# A minibinder against a Clostridiaceae tautomerase domain

The target was a 4-oxalocrotonate tautomerase domain-containing protein from Clostridiaceae bacterium.

Target sequence: MPVITIKSKDSERKPELQKFAEEISIKTGIAVSRIQVIAEYYSAEDFFTNNVHAIISISISEKNDKNTIQELMQACASIAAKHFSVEENQIAVTAYPVGTGYLFVNNHFI

Starting binder: SMTPDERIERRAKAYQEIYAKLGEKGARKYAAEWLEEGEEFAAKAGPQLSKKSKKLLKKLLKKVRKLKKKVDG

Co-folded model of the target and the binder:
């Protein structure tokens, strides 16, 4: 269950999160029901970056191989850039692999 | 790492899920994107697919082309 958190300065141009998840699913082949997307908006004084418009954090099970995780990171950068109308190199993405047994969903450790 | 056969199976399930969620009219807005991704996959991985997976890819592309053909205008 990938959890994608999109962090940006609060502005008029905001991603449509359901559409974002659908586009991620199309690009990566990950089922849309397995994708969670959260947007976090910051005031100008709480968001400082150098040449980066948005920062994306991905929580994803380590059961996914590195190639799959990196494809997801690239898809997030590409799709977020479209939603914000910026270049892909203005989106930074970090993945946080979650160890087996450290995700609790539907009353099960996975 | 995930094989080409596994990748096409995963994509077919993802397509089905979006179609089920949005219906034909809603899924139609993604027809161009699906076609682009499916054709790119066919070009890059097609020769490596099993016969079963080639049939699945053909079936998927046929459905997407039909969906795109119904685009208004």
């Amino acid at each position: 269950m990938p959890v994608i958190t999109i962090k940006s300065k609060d502005s008029e141009r905001k991603p449509e999160l359901q559409k974002f998840a659908e586009e991620i699913s199309i690009k990566t082949g990950i089922a849309v029901s397995r994708i969670q997307v959260i947007a976090e908006y910051y005031s100008a004084e709480d968001f400082f970056t150098n040449n980066v418009h948005a920062i994306i954090s991905i929580s994803i099970s380590e059961k996914n191989d590195k190639n799959t995780i990196q494809e997801l990171m690239q898809a997030c950068a590409s799709i977020a850039a479209k939603h914000f109308s910026v270049e892909e190199n203005q989106i930074a993405v970090t993945a946080y692999p979650v160890g087996t047994g450290y995700l609790f969903v539907n009353n099960h450790f996975i | 790492s995930m094989t080409p056969d596994e990748r096409i199976e995963r994509r077919a399930k993802a397509y089905q899920e979006i179609y089920a969620k949005l219906g034909e009219k809603g899924a139609r807005k993604y027809a161009a994107e699906w076609l682009e991704e499916g054709e790119e996959f066919a070009a890059k991985a097609g020769p490596q697919l099993s016969k079963k997976s080639k049939k699945l890819l053909k079936k998927l592309l046929k459905k997407v082309r039909k969906l795109k053909k119904k685009v208004d205008g």

Every structure and every effect on binding described here was computed, and none was measured.

## Contacts along helices 1 and 2

Trial 1 combined M2Y and E33W. The binder's Met2 had made a backbone hydrogen bond to target Asp65, while Glu33 sat near the like-charged target Glu23. The pair was predicted to weaken binding. The variant could not be placed reliably, so any benefit from removing that repulsion was apparently outweighed.

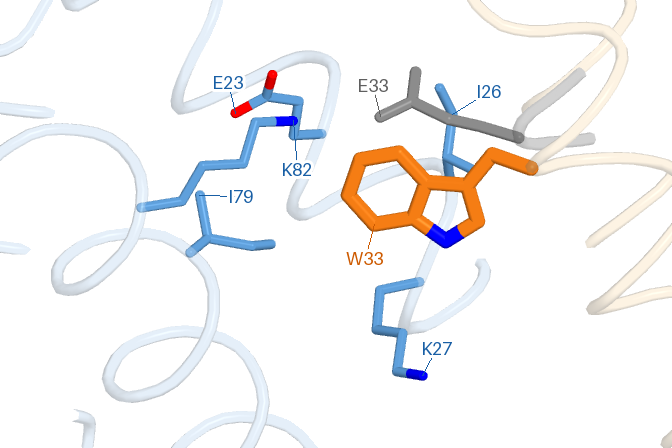
E33W near target Glu23, Ile26 and Lys82, with the old side chain gray, the new one orange and target residues blue. Each close-up shows one of several predicted models, with close polar atoms joined by dashes; the description keeps to bonds found in a majority of the models.

Trial 2 made R7A, E17Q and Y30T. Arg7 had formed a salt bridge with target Glu71, Glu17 had hydrogen-bonded to target Val32 and Ser33, and Tyr30 had lain against target Ile26 while hydrogen-bonding to Glu22. Predicted affinity was lower, and the binding mode became uncertain. Losing two charges and an aromatic ring probably removed too many anchors together.

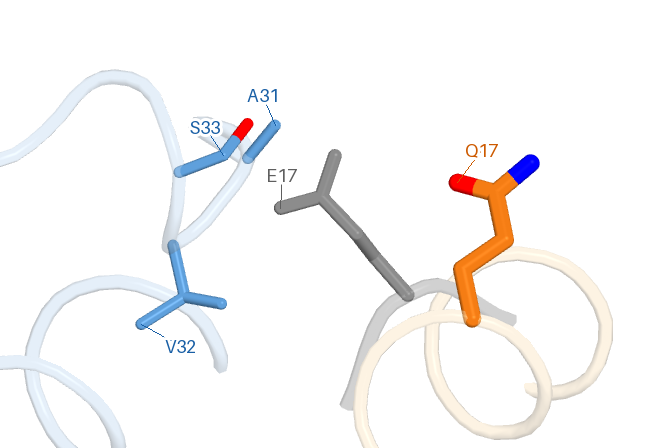
E17Q, overlaid on the reference pose, beside target Ala31, Val32 and Ser33.

Trial 3 introduced K13R and S53G, in helices 1 and 3, where neither residue had a consistent target contact. The calculation favored this variant, which replaced the starting design as the reference. The new residues also stayed clear of the target, and Glu17 lost some contact with target Val32 and Ser33, so the contacts did not explain the gain.

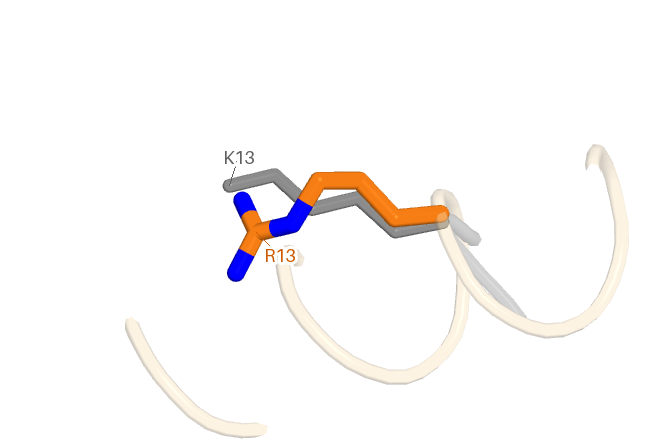
K13R, with no target residue near enough to draw.

## Around the target's Gly29 loop

Trial 4 paired E17Y with K21A. Glu17 had hydrogen-bonded to both the backbone and side chain of target Ser33, while Lys21 only grazed target Gln18, Glu22 and Val32. The variant came out far behind in the prediction, without a dependable complex. A tyrosine ring would be a poor substitute for a carboxylate accepting a backbone hydrogen bond.

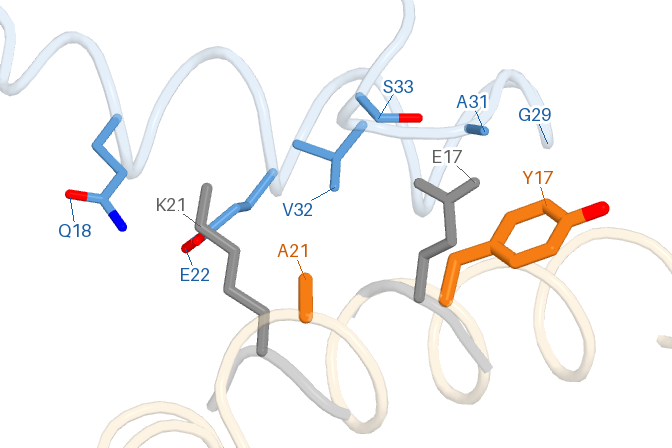
E17Y and K21A with target Gln18, Glu22 and Ala31 to Ser33.

In trial 5, A14T and K29H changed an alanine resting on target Gly29 and a lysine brushing target Glu22. They were predicted to weaken binding greatly, and the docking was unresolved. Glycine lets a helix approach closely, so a branched threonine may not have fitted.

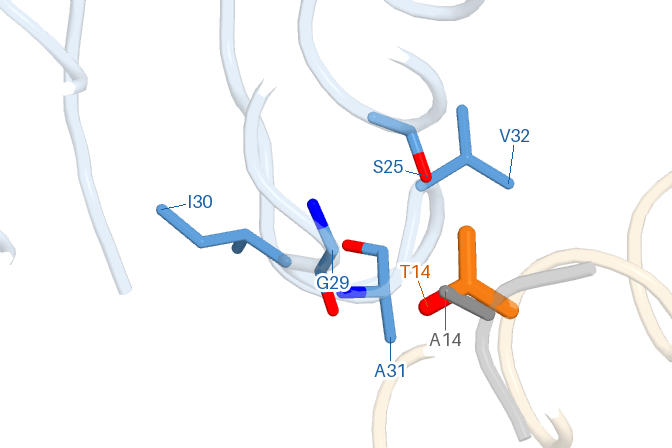
A14T, overlaid on the reference pose, near target Ser25 and Gly29 to Val32.

Trial 6 made I18A and E37R. Ile18 had nestled against target Glu22, Ile26 and Val32, and Glu37 had touched target Ile26 and formed a salt bridge with Lys27. The design underperformed badly in silico and had no settled placement. Alanine probably left a hydrophobic gap, while arginine would face a like charge.

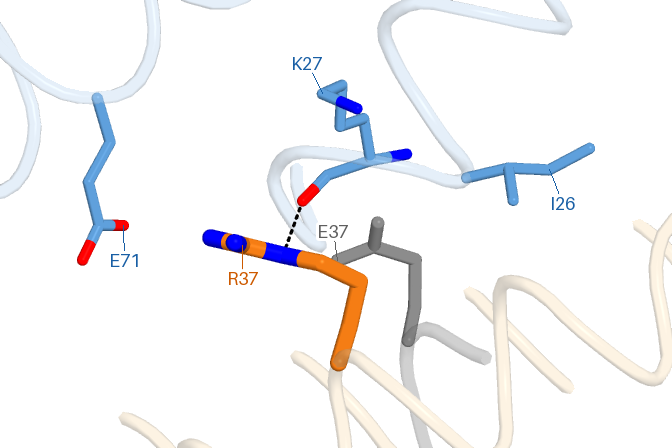
E37R with target Ile26, Lys27 and Glu71.

Trial 7 brought together A14S, E17R and E37D, altering the contacts with target Gly29, Ser33 and Lys27, respectively. Predicted affinity was much lower, and no trustworthy complex emerged. Arginine cannot accept hydrogen bonds as glutamate does, though the other substitutions may also have contributed.

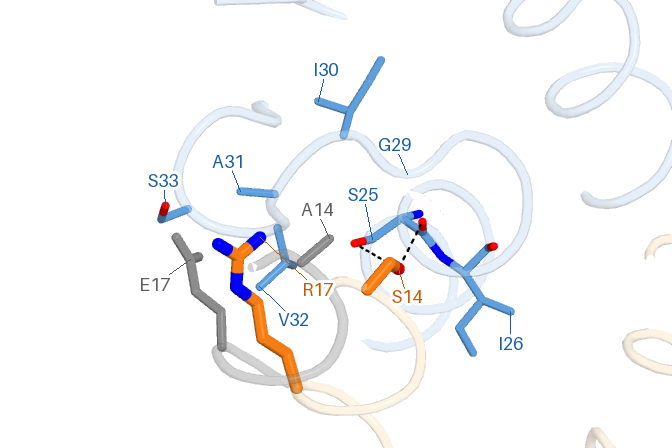
A14S and E17R with target Ser25, Ile26 and Gly29 to Ser33.

Trial 8 made R7N, R11M and A14Y. Arg7 had paired with target Glu71, Arg11 had hydrogen-bonded to the backbone of target Ile26 and Lys27, and Ala14 had met target Gly29. The calculation strongly disfavored the set and left its orientation uncertain. Methionine cannot donate hydrogen bonds to backbone carbonyls, and tyrosine probably crowded the loop.

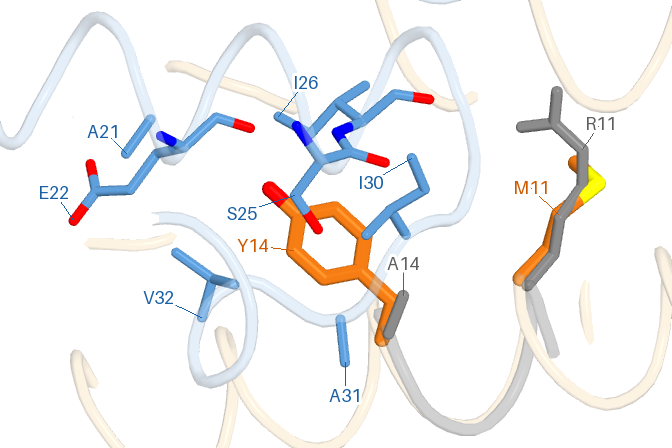
A14Y and R11M, overlaid on the reference pose, near target Ser25, Ile26 and Ile30 to Val32.

## Across both helices and the Ile26 patch

Trial 9 combined Y15D, K21D and E33N. Tyr15 had no regular target contact, Lys21 lightly touched target Gln18, Glu22 and Val32, and Glu33 lay near target Glu23 while forming a salt bridge with Lys82. The variant fell far behind in the prediction, with no reliable binding mode. Aspartate and asparagine are poor helix formers, and Asp21 might also have repelled target Glu22.

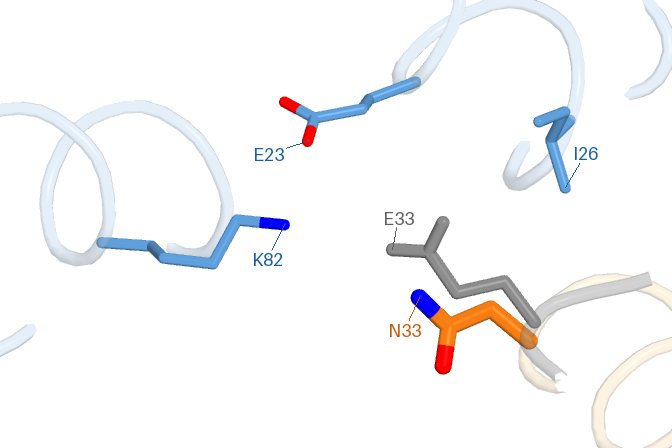
E33N, overlaid on the reference pose, with target Glu23, Ile26 and Lys82.

Trial 10 made E17V, K29P and E37A, replacing residues that had met target Ser33, Glu22 and Lys27, respectively. Predicted affinity dropped sharply, and the complex was poorly defined. Valine could not reproduce the hydrogen bonds of Glu17, and proline may have distorted helix 2.

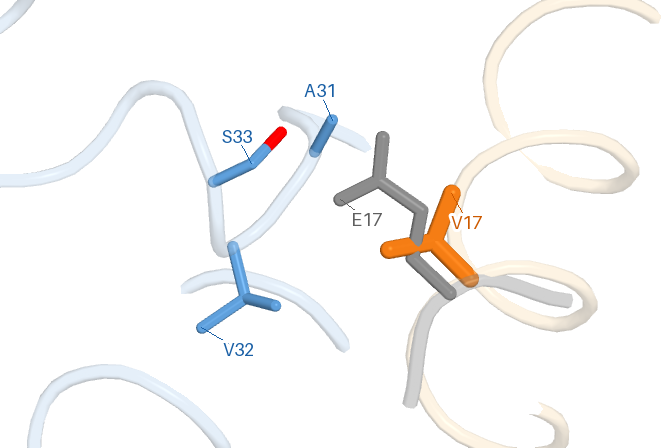
E17V beside target Ala31, Val32 and Ser33.

Trial 11 introduced R10F, A14I and Y30R. Arg10 had hydrogen-bonded to the backbone of target Thr28 and, like Ala14, touched target Gly29, while Tyr30 had engaged target Glu22 and Ile26. This combination was heavily disfavored by the calculation and could not be positioned with confidence. Crowding at the loop and loss of the tyrosine ring were both plausible causes.

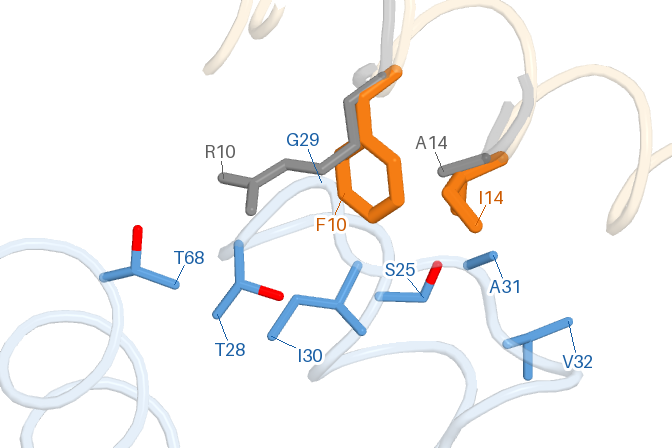
R10F and A14I, overlaid on the reference pose, with target Thr28 to Val32 and Thr68.

Trial 12 paired I18L with E33P. Ile18 had contacted target Glu22, Ile26 and Val32, and Glu33 had sat between target Glu23 and Lys82. The pair was predicted to strengthen binding greatly and was carried into the reference. Leu18 kept the same partners, Pro33 just reached target Ile26, and binder Leu22 eased away from target Glu22. Leucine may have fitted the patch better, or proline may have suited the local backbone. Charge removal alone was an incomplete explanation, since the Trp33 and Asn33 variants had also removed it.

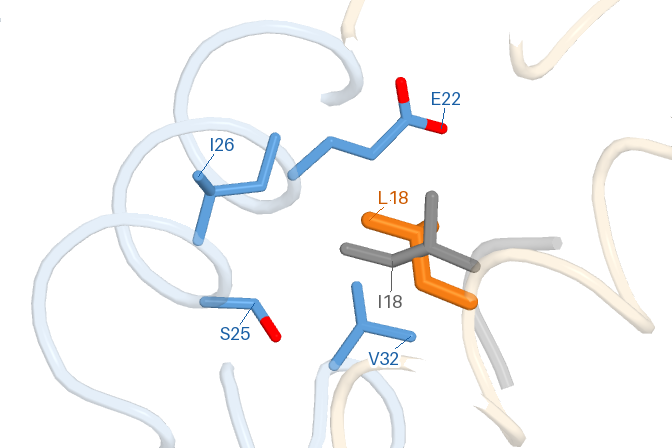
I18L against target Glu22, Ser25, Ile26 and Val32.

## Helix 1 and the Asp65 and Gly29 loops

Trial 13 made M2L and A14K, at the backbone hydrogen bond to target Asp65 and the close approach to target Gly29. The variant greatly underperformed in silico, with no clear docking. Leucine could in principle keep a backbone bond, which made the long lysine the likelier problem.

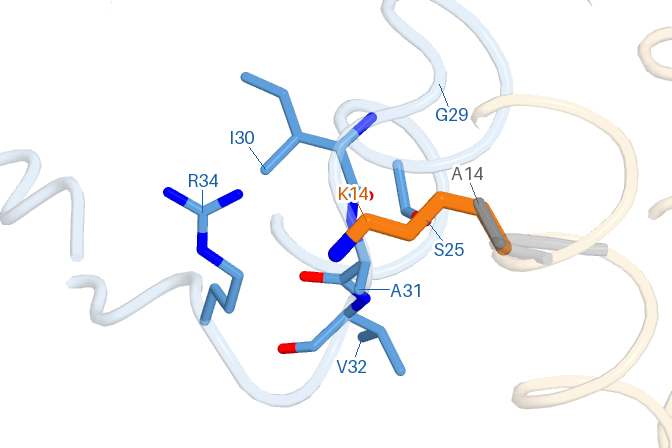
A14K, overlaid on the reference pose, near target Gly29 to Val32 and Arg34.

Trial 14 combined R10A and K21A. Arg10 had touched target Gly29 and hydrogen-bonded to target Thr68 and the Thr28 backbone, whereas Lys21 made only glancing contacts. Predicted affinity was lower. Ala10 merely skimmed target Gly29, Ala21 lost touch, and Leu18 drew away from target Val32, although Glu17 regained a hydrogen bond to that residue's backbone. The missing arginine bonds probably mattered. That the complex survived K21A here also pointed toward E17Y as the larger problem in trial 4.

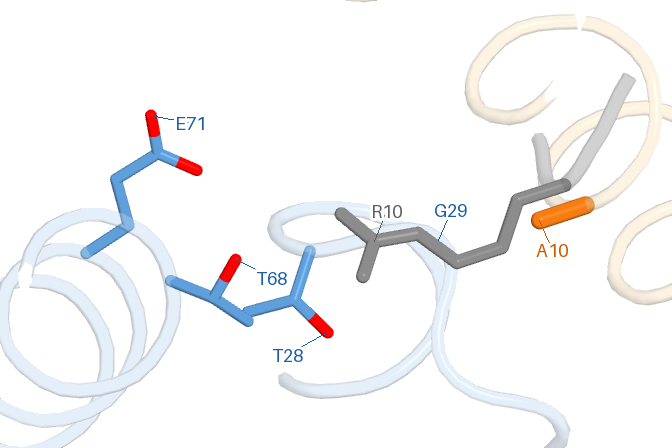
R10A with target Thr28, Gly29, Thr68 and Glu71.

Trial 15 made R7K, R10S and L22N. Arg7 had paired with target Glu71, Arg10 had engaged target Thr28, Gly29 and Thr68, and Leu22 had grazed target Glu22. The variant came out far behind in the prediction. Lys7 lost the salt bridge and only brushed target Thr68, Ser10 hydrogen-bonded to the target Gly29 backbone, and Asn22 made no lasting contact. Met2 also released target Asp65, and small gains at Arg11 and Glu17 did not compensate. Positive charge alone seemed insufficient at position 7.

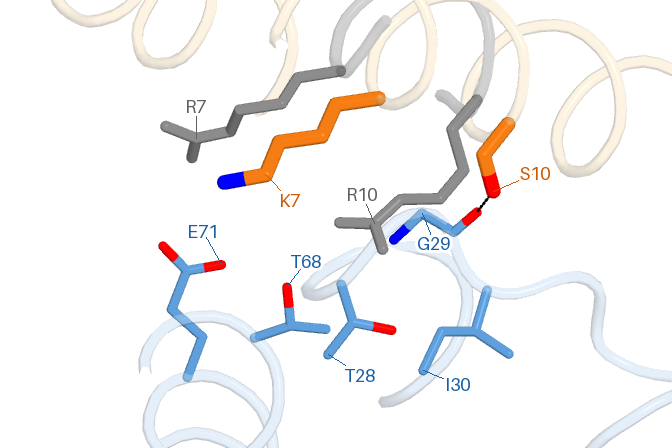
R10S and R7K with target Thr28 to Ile30, Thr68 and Glu71.

Trial 16 paired A14E with E17D, where Ala14 had rested on target Gly29 and Glu17 had touched target Val32 and hydrogen-bonded to Ser33. These were predicted to weaken binding severely, leaving the placement ambiguous. Glutamate was probably too large for position 14, and aspartate may have been too short for position 17.

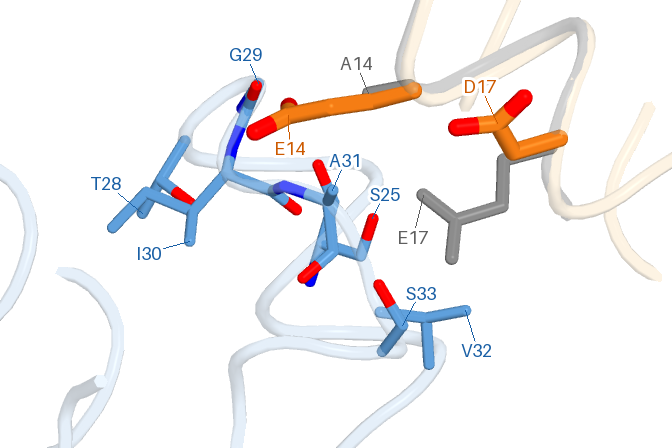
A14E and E17D, overlaid on the reference pose, with target Ser25 and Thr28 to Ser33.

## Opposite Lys27 and at the chain ends

Trial 17 made P4A, E37A and G73Q. Pro4 and Gly73 had no persistent target contacts, while Glu37 had touched target Ile26 and formed a salt bridge with Lys27. The variant outperformed the reference in silico and replaced it. Ala37 kept the contact with target Ile26, and Ala4 and Gln73 stayed off the interface. Arg7 gained a salt bridge to target Asp65, Arg11 reached target Gly29, and Glu17 bonded to the target Val32 backbone. Binder Glu40 now paired with target Lys27, perhaps making Glu37 dispensable, though no substitution could be credited alone.

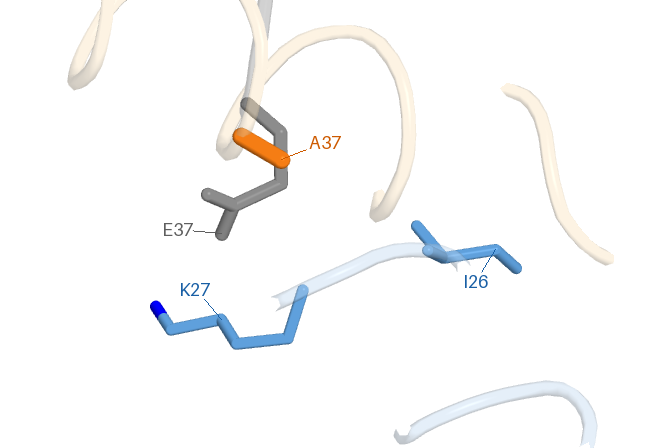
E37A beside target Ile26 and Lys27.

## What the target wants

The best design came from trial 17 and carried P4A, K13R, I18L, E33P, E37A, S53G and G73Q. Its interface was confidently modelled, and its predicted affinity was much higher than the starting design's.

Final binder: SMTADERIERRARAYQELYAKLGEKGARKYAAPWLEAGEEFAAKAGPQLSKKGKKLLKKLLKKVRKLKKKVDQ

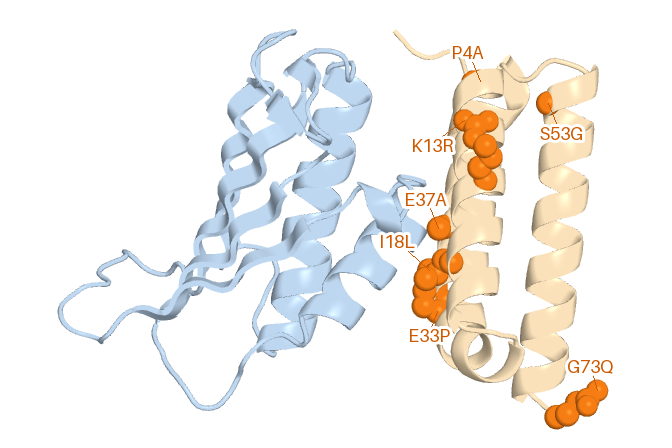
The final complex, with the target pale blue, the binder pale orange and side chains differing from the start as orange spheres.

The predictions favored a hydrophobic surface over target Ile26, supplied by binder Leu18, Tyr30, Trp34 and Ala37, with Tyr30 also hydrogen-bonding to target Glu22. Along helix 1, they favored Arg7 for target Asp65 and Glu71, Arg10 and Arg11 around target Ile26 to Gly29, a small Ala14 against target Gly29, and Glu17 accepting hydrogen bonds from target Val32 and Ser33. Acidic partnering of target Lys27 could come from position 37 or 40.

Every variant that replaced Ala14, Glu17 or Tyr30 was disfavored, as were those that shortened the interface arginines or put alanine at position 18. Because substitutions always came in groups, these preferences remain inferences. The calculations most consistently argued against adding bulk opposite target Gly29 or giving up the glutamate that reached target Ser33.